Nanobody substitutions against a DUF469 protein

Let us begin with a glutamate. It sits on a helix of our target, a DUF469 domain-containing protein from Alteromonadales, and the starting nanobody offers a run of backbone hydrogen bonds to this one residue. Every structure and binding effect here is computed, so however reasonable it sounds, it remains an unmeasured prediction.

Here is the target: MNSTKNRRLRKKLYLDEFAMLGFEFSCTLNAKNSDDFDSLLSQLVDVVESRELSMGGGGDKTLFTAFICSDHRYKSATNEDLEAIIAWLDANEAIDNVTVGKLIDANYGI

And here is the starting nanobody: QVQLQESGGGLVQAGGSLRVSCAASGRTFDINTMAWFRQAPGKEREFLAAMFEAGVTNYGDSVRGRFTISRDYAKNSVDLQLDGLRPEDTAVYYCAAQEPGYYGRKPDNYAYWGQGTQVTVSS

Structure prediction before any mutation:
């Protein structure tokens, strides 16, 4: 992507080669109680962190929405990361109605 | 439209192996997941394996370790290698594909289906 800003400013603003891409997903968590919900969420966080990713967001058990991005500055989540997270969600019987957005800029994509 | 064509079914002895293939034609795939299901007489369709667009795979519990999903780039197909076959693996094997942005292991999560290929395992 072309930019009129010098490299130092592009890096400060997370532009062009310094952009960080992530993805959003949503699902239904069919947890039976708060302990079950916490366990399920903890497992999800473990999977996300095992790929050097971070997760933000939340919601209730009927609609859980999260945004996933790299936990390293100037790195992006990949389509492989997206697919690994979705495969984990798909394999869990307590999780339904999984939808996922494409990779977008974590700072300027809305 | 996407059209799916299975091939490679047949008769095989228990303990044997078979490879089924699924070729997709029509509109190009961008992020479609392709999967294999099977259906024995009187039973519901059972999820076996999925291949995501970037190459991640997912397996059903009943076939994990015996079946292997792979992509054949030369044939532009998604294949399922069936090893250690048993008489209870006898079924019609179906290829299926998801529209972009849809996920899940249930048949209702898949928009496109092939006609199926019969696999019969003799004892």
């Amino acid at each position: 992507m072309n930019s009129t800003k010098n490299r130092r400013l592009r890096k400060k603003l997370y532009l062009d080669e310094f952009a960080m891409l992530g993805f959003e997903f949503s699902c239904t968590l069919n947890a039976k109680n708060s302990d079950d919900f916490d366990s399920l969420l903890s497992q999800l966080v473990d999977v996300v962190e095992s790929r050097e990713l971070s997760m933000g967001g939340g919601g209730d058990k009927t609609l859980f929405t999260a945004f996933i991005c790299s936990d390293h500055r100037y790195k992006s989540a990949t389509n492989e990361d997206l697919e690994a997270i979705i495969a984990w969600l798909d394999a869990n019987e307590a999780i339904d109605n999984v939808t996922v957005g494409k990779l977008i800029d974590a700072n300027y994509g809305i | 439209q996407v059209q799916l064509q299975e091939s490679g079914g047949g008769l095989v002895q228990a303990g044997g192996s078979l490879r089924v293939s699924c070729a997709a034609s029509g509109r190009t795939f961008d992020i479609n997941t392709m999967a294999w299901f099977r259906q024995a007489p009187g039973k519901e369709r059972e999820f076996l394996a999925a291949m995501f667009e970037a190459g991640v795979t997912n397996y059903g519990d009943s076939v994990r370790g015996r079946f292997t999903i792979s992509r054949d780039y030369a044939k532009n197909s998604v294949d399922l290698q069936l090893d250690g076959l048993r008489p209870e693996d006898t079924a019609v094997y179906y290829c299926a594909a998801q529209e972009p942005g849809y996920y899940g292991r249930k048949p209702d999560n898949y928009a496109y289906w092939g006609q199926g290929t019969q696999v019969t395992v003799s004892s």

Residues are numbered sequentially along each chain, without an antibody numbering scheme. Our glutamate is target E83, and it hydrogen bonds with the backbone of E53, A54 and V56 in the nanobody's CDR2 loop. Nearby on the target are the helical residues I86, A87, D90 and A91, followed by a loop running from D96 to V100. The nanobody's CDR3 reaches both helix and loop, with its K106 forming a salt bridge to target D96.

Substitutions are always in the nanobody. We compare each mutant with the parent, meaning the best design so far, which at first is the starting sequence.

1. N58M, in CDR2, is predicted to impair binding. In the parent, N58 rests against target A87 and hydrogen bonds to its backbone. Methionine has no amide to make that bond, which may be the cost. The mutant cannot be placed reliably on the target, though, so we do not know what the methionine does instead.

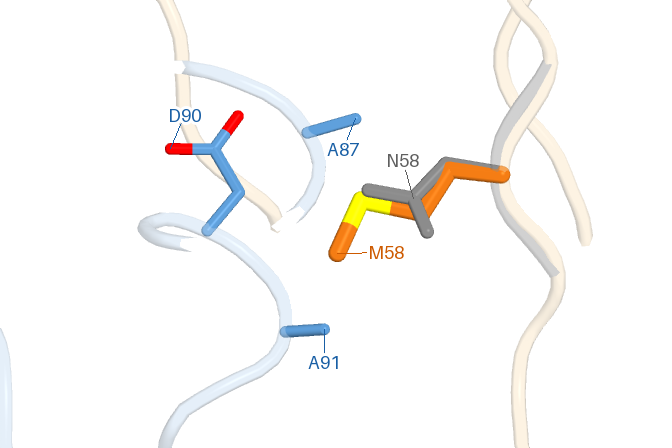
N58M is laid onto the parent's pose near target A87, D90 and A91, with the old side chain gray, the new one orange and target residues blue. In every panel, a dashed line is a polar contact in that particular model; the text follows the consensus of the predictions, so the two can differ.

2. With Y103F and G104E together in CDR3, predicted binding is reduced. The parent's Y103 lies against target I86 and V100, while the backbone of G104 hydrogen bonds to target D90. The mutant's position is uncertain. Phenylalanine removes only a hydroxyl, whereas glutamate adds bulk and negative charge beside an aspartate. That makes G104E the likelier suspect, but the pair does not separate them.

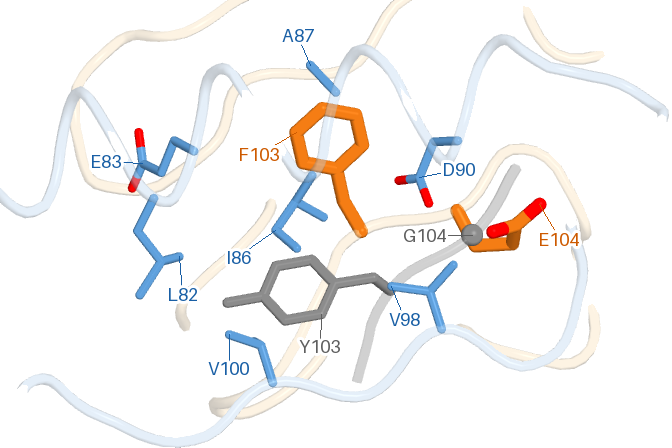
Y103F and G104E are overlaid on the parent's pose, among target I86, D90, V98 and V100.

3. The N58H mutant is expected to be a weaker binder. Histidine can donate a hydrogen bond, so you might think it could stand in for asparagine at the backbone of target A87. Yet no dependable binding geometry emerges. Taken with methionine, this suggests that the size and reach of the small amide matter, and polarity alone is not enough.

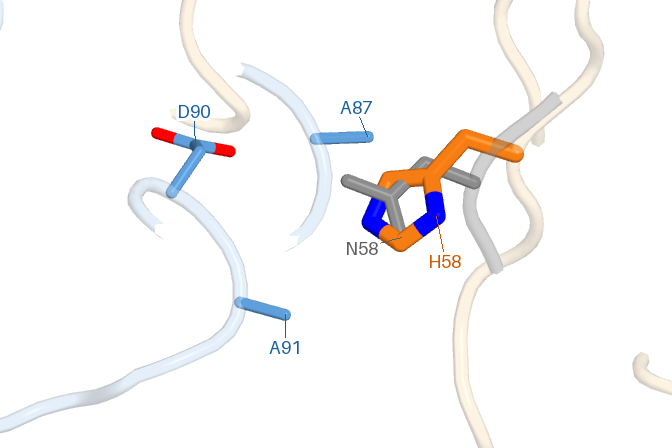
N58H is shown beside target A87, D90 and A91.

4. Combining N58R with R105T is predicted to be deleterious. The first replaces the amide at target A87 with a long, charged side chain. The second shortens a CDR3 arginine that lies along target D90 and A91, and takes its positive charge away from an acidic surface. Either could hurt, and with the complex poorly defined we cannot divide the blame.

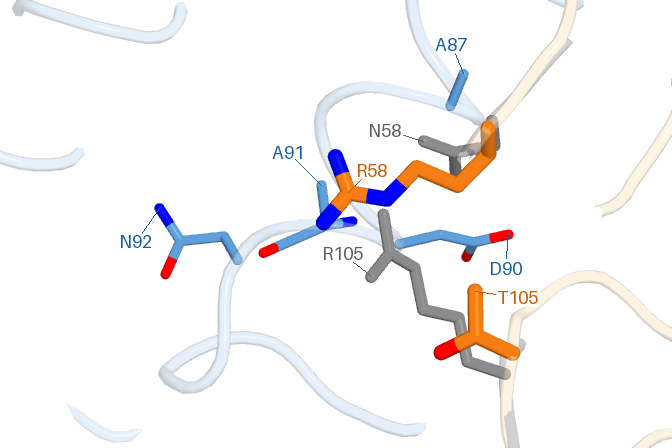
N58R and R105T are superimposed on the parent's pose, with target A87, D90, A91 and N92.

5. The CDR2 pair A54R and G55A is predicted to impair binding. In the parent, A54 sits against target N79 and E80 and gives a backbone hydrogen bond to E83, which G55 only grazes. An arginine near two glutamates sounds attractive, but this mutant finds no convincing placement. Perhaps the turn accommodates a long side chain poorly, or needs the flexibility of its glycine.

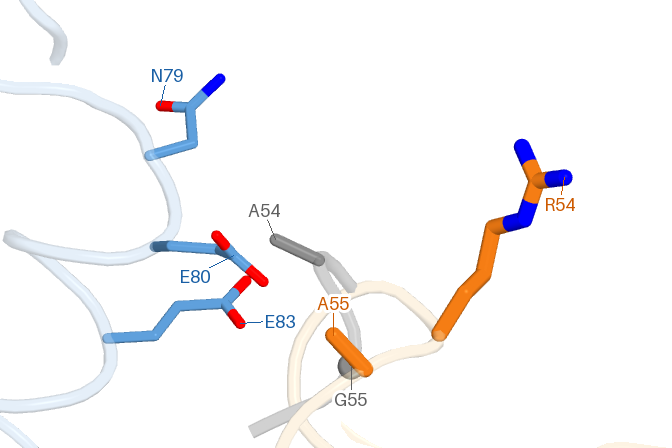
A54R and G55A are mapped onto the parent's pose next to target N79, E80 and E83.

6. For A54K with Y103L, predicted binding is reduced. Lysine brings another long, positive side chain toward target N79 and E80, while leucine replaces the ring that touches target I86 and V100. The new contacts cannot be trusted. Neither mutant with a positive charge at 54 has helped, but each carries a second substitution.

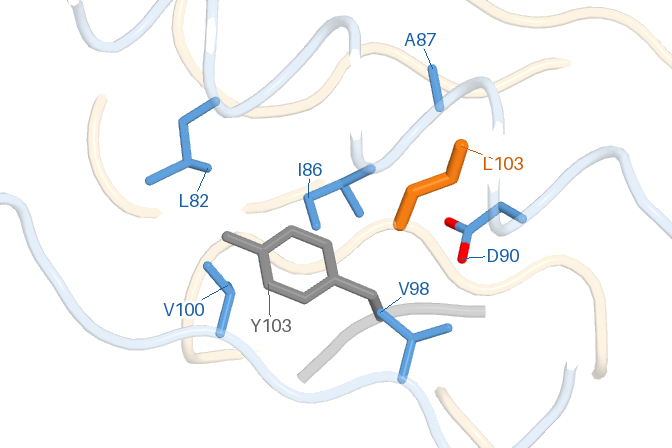
Y103L is laid onto the parent's pose, with target I86, V98 and V100 among its neighbours.

7. F52Y with D108E is expected to give a much stronger binder. In CDR2, F52 lies across target E83, I86 and A87. Tyrosine keeps the contacts with E83 and A87, gives up I86, and gains a hydrogen bond to target D90, a natural partner for its hydroxyl. The nanobody's Y103 also picks up contact with target V98. Position 108, in CDR3, has no lasting contact with the target before or after. The new hydrogen bond is the likeliest explanation, although an indirect effect of E108 remains possible. Both substitutions go forward in the new parent.

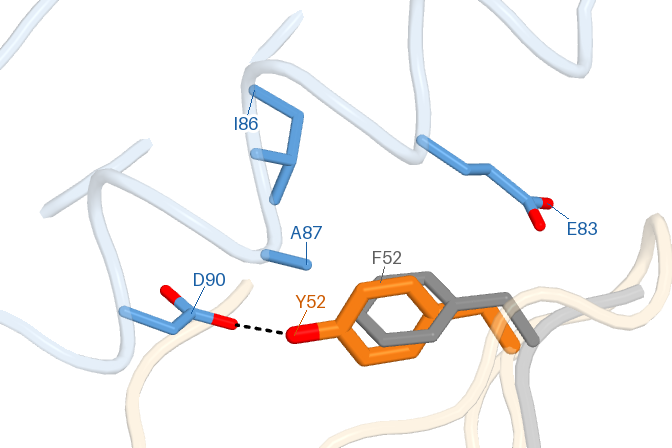
F52Y is shown against target E83, I86, A87 and D90.

8. Adding V56T and Y102I is predicted to improve binding. Threonine has roughly the shape of valine, and it keeps both the close contact and the backbone hydrogen bond with target E83. Its hydroxyl now bonds to that glutamate as well. In CDR3, Y102 had rested on target T99, whereas isoleucine merely brushes V98 and T99. The nanobody's A54 also loses touch with target N79. I would lean toward the threonine as the source of the gain, but the two arrive together, and this double mutant becomes the parent.

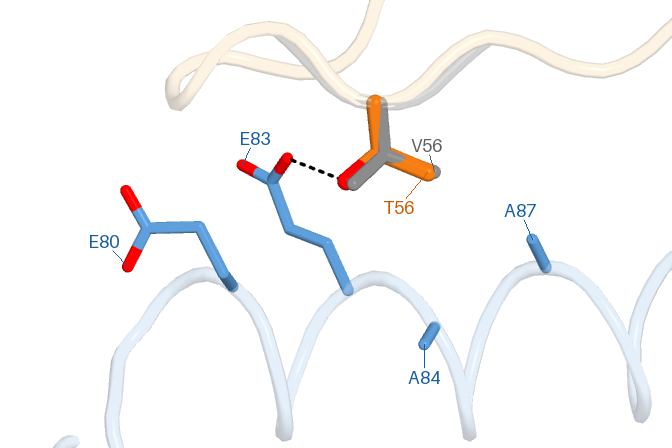
V56T appears with target E80, E83, A84 and A87.

9. A54T is predicted to be neutral. The parent's alanine touches target E83 and bonds to it through the backbone. Threonine keeps both interactions, adds a side-chain hydrogen bond to E83, and reaches target N79 and E80. Meanwhile, however, the nanobody's T56 loses its backbone bond to E83. It looks as though one donor has simply displaced another around the same glutamate. We keep alanine.

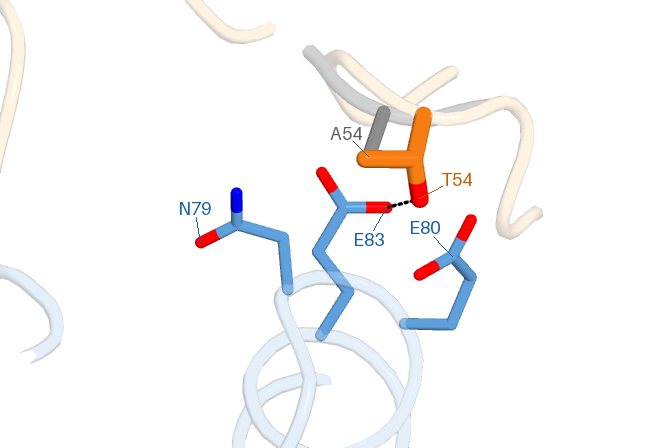
A54T is shown beside target N79, E80 and E83.

10. The mutant carrying E53I and G55Y is expected to be a weaker binder. In this parent, both CDR2 positions make backbone hydrogen bonds to target E83. Isoleucine preserves the bond at 53, but tyrosine loses the one at 55 and hardly meets the glutamate. Glycine can adopt backbone angles that other residues resist, so its replacement may distort the turn, though E53I could contribute too.

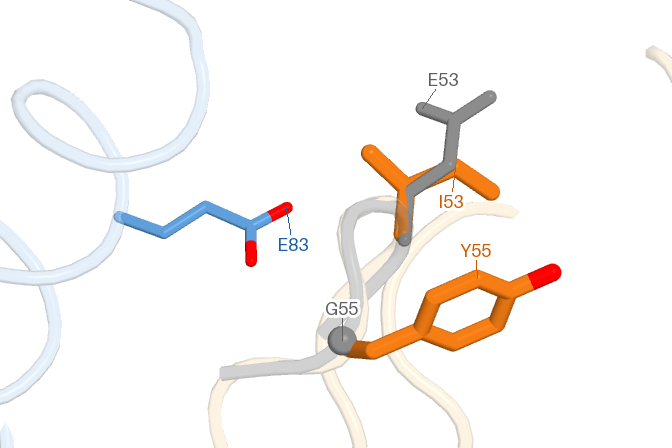
E53I and G55Y are shown with target E83.

11. With Y52F and I102L, predicted binding is sharply reduced. Returning to phenylalanine keeps the ring on target E83 and A87 and restores contact with I86, but removes the hydrogen bond to D90. Leucine at 102 loses even the faint contact that isoleucine had with target V98 and T99. The result fits an important role for the tyrosine hydroxyl, without isolating it.

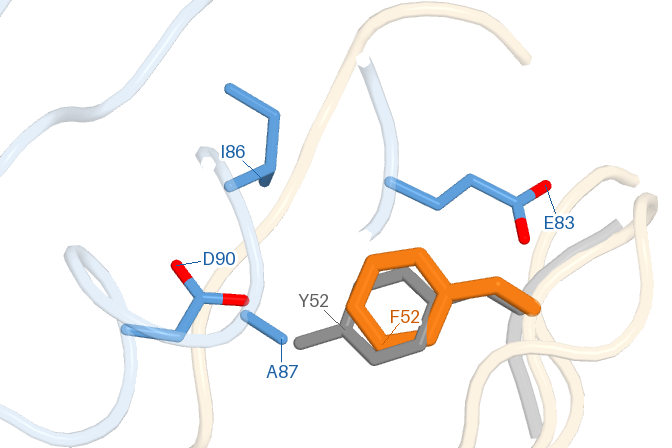
Y52F is shown among target E83, I86, A87 and D90.

12. G104D together with R105T is predicted to be strongly deleterious. The parent meets target D90 with the backbone of G104 and the side chain of R105, which also touches target A91. The mutant brings in a negative charge and removes a positive one, right beside that aspartate. Repulsion or crowding would be a reasonable guess, but the modelled complex is too uncertain to show either.

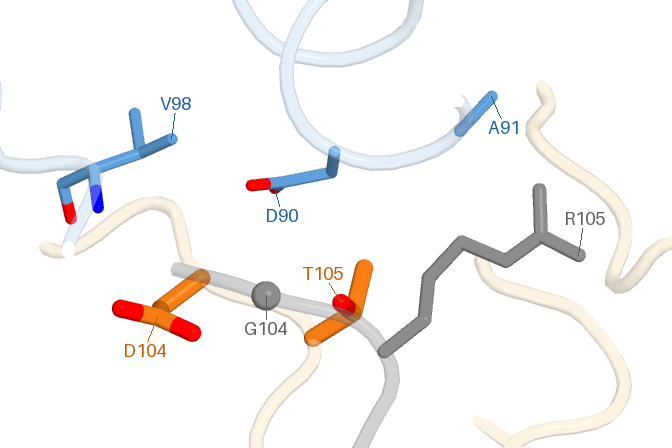
G104D and R105T are shown near target D90, A91 and V98.

13. R105Y, on its own, is expected to make a far weaker binder. Tyrosine is large enough to cover some of the surface that arginine occupies on target D90 and A91, but it is neutral and more rigid. The nanobody no longer settles into a credible position. Here we do have an isolated substitution, and it suggests that arginine's charge, its flexible reach, or both are needed.

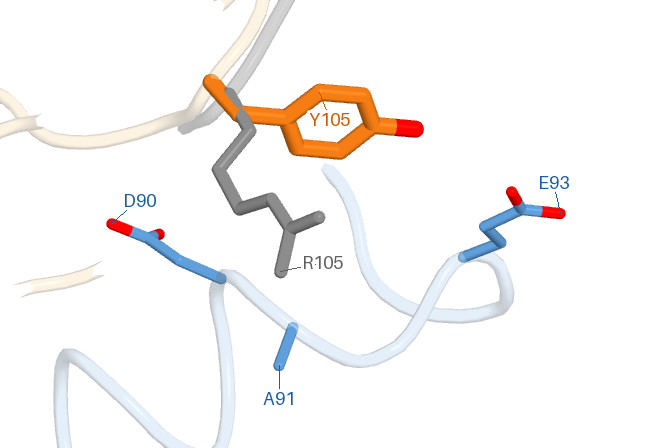
R105Y appears beside target D90, A91 and E93.

14. Y52F paired with A54L is predicted to impair binding. Phenylalanine touches target E83, A87 and D90, but cannot hydrogen bond to the aspartate. Leucine keeps the backbone bond to target E83 and extends its contacts to N79 and E80. That extra surface does not rescue the mutant. Both returns to phenylalanine have now fared worse, which strengthens the case for the hydroxyl.

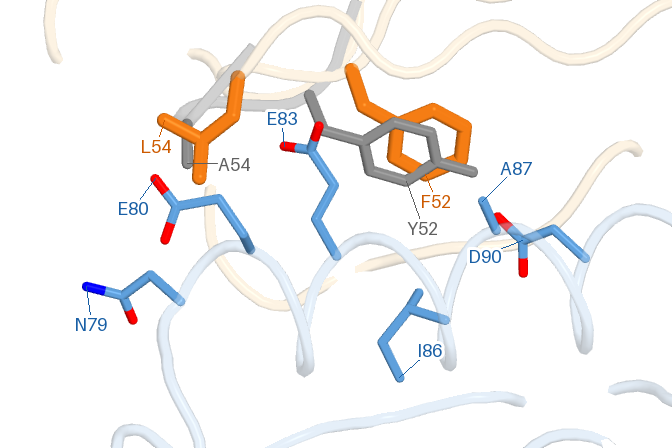
Y52F and A54L are shown along target N79, E80, E83, I86, A87 and D90.

15. With Y103W, predicted binding is reduced. The parent's tyrosine lies against target I86, V98 and V100, and its backbone hydrogen bonds to the backbone of V98. Tryptophan keeps those hydrophobic contacts and adds target T99, but the backbone bond disappears. The larger ring may hold CDR3 out of alignment with the target loop.

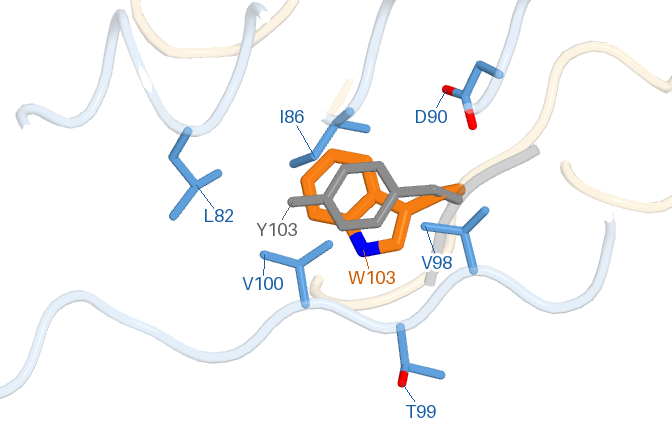
Y103W is shown with target I86, V98, T99 and V100.

16. Y103K is predicted to be strongly beneficial. Like tyrosine, lysine touches target I86, V98 and V100 and keeps the backbone hydrogen bond with V98. The contacts alone therefore do not explain the gain. Lysine's slender hydrocarbon stem may fit this patch more easily than a ring, and its charge may suit the acidic surroundings, although no salt bridge is seen for it. K103 joins the parent.

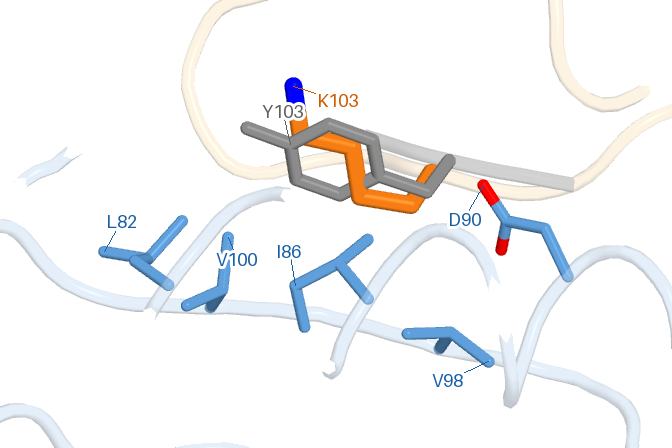
Y103K is shown with target L82, I86, D90, V98 and V100.

17. N58L with G104R is predicted to impair binding severely. Leucine cannot make the amide's hydrogen bond to the backbone of target A87, and arginine puts a large side chain where glycine's backbone meets target D90. No trustworthy complex results. Position 104 has now fared badly with either charge, which hints at a need for glycine itself, though it has never been changed alone.

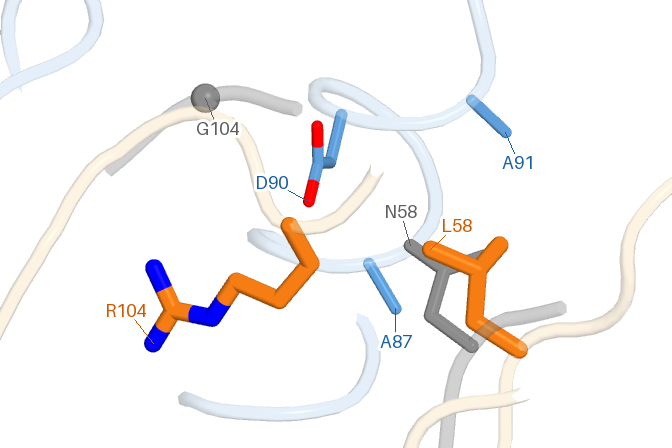
N58L and G104R are shown near target A87, D90 and A91.

That leaves mutant 16 as the best design overall. It carries F52Y, V56T, Y102I, Y103K and D108E, has a confidently modelled interface, and is expected to be a much stronger binder than the starting nanobody.

Its sequence is: QVQLQESGGGLVQAGGSLRVSCAASGRTFDINTMAWFRQAPGKEREFLAAMYEAGTTNYGDSVRGRFTISRDYAKNSVDLQLDGLRPEDTAVYYCAAQEPGIKGRKPENYAYWGQGTQVTVSS

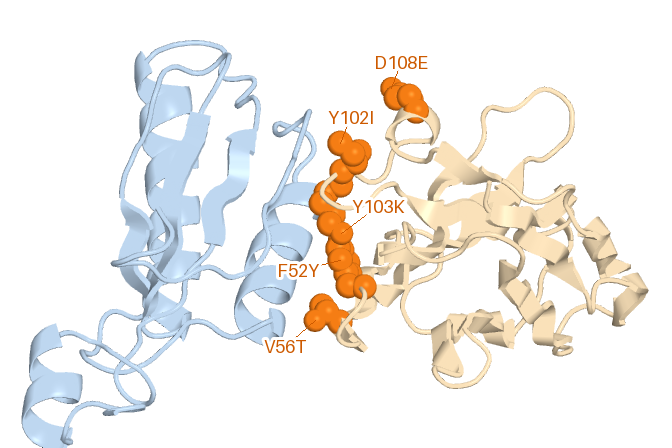
The whole final complex is shown with the target pale blue, the nanobody pale orange, and side chains that differ from the start as orange spheres.

So what does this target want? At target E83, the predictions favor a compact CDR2 turn that offers backbone hydrogen bonds from positions 53 through 56, with glycine at 55 and a threonine hydroxyl at 56. Alanine is sufficient at 54, where no mutant with a larger residue brings a gain. At target A87, they favor the small amide of N58 over every replacement tried.

Around target D90, they favor a tyrosine hydroxyl at 52, glycine at 104 and arginine at 105. Along the target loop, they favor backbone pairing of G101 with target V100 and of K103 with target V98, with the lysine lying against target I86, V98 and V100. The final model also retains the salt bridge from K106 to target D96, which no mutant tests.

The predictions argue against acidic side chains beside target D90, an aromatic ring at 105, and added bulk at 55, 103 or 104, although several of those warnings rest on paired substitutions. Above all, they favor keeping the hydrogen bonds well aligned over simply touching more of the target.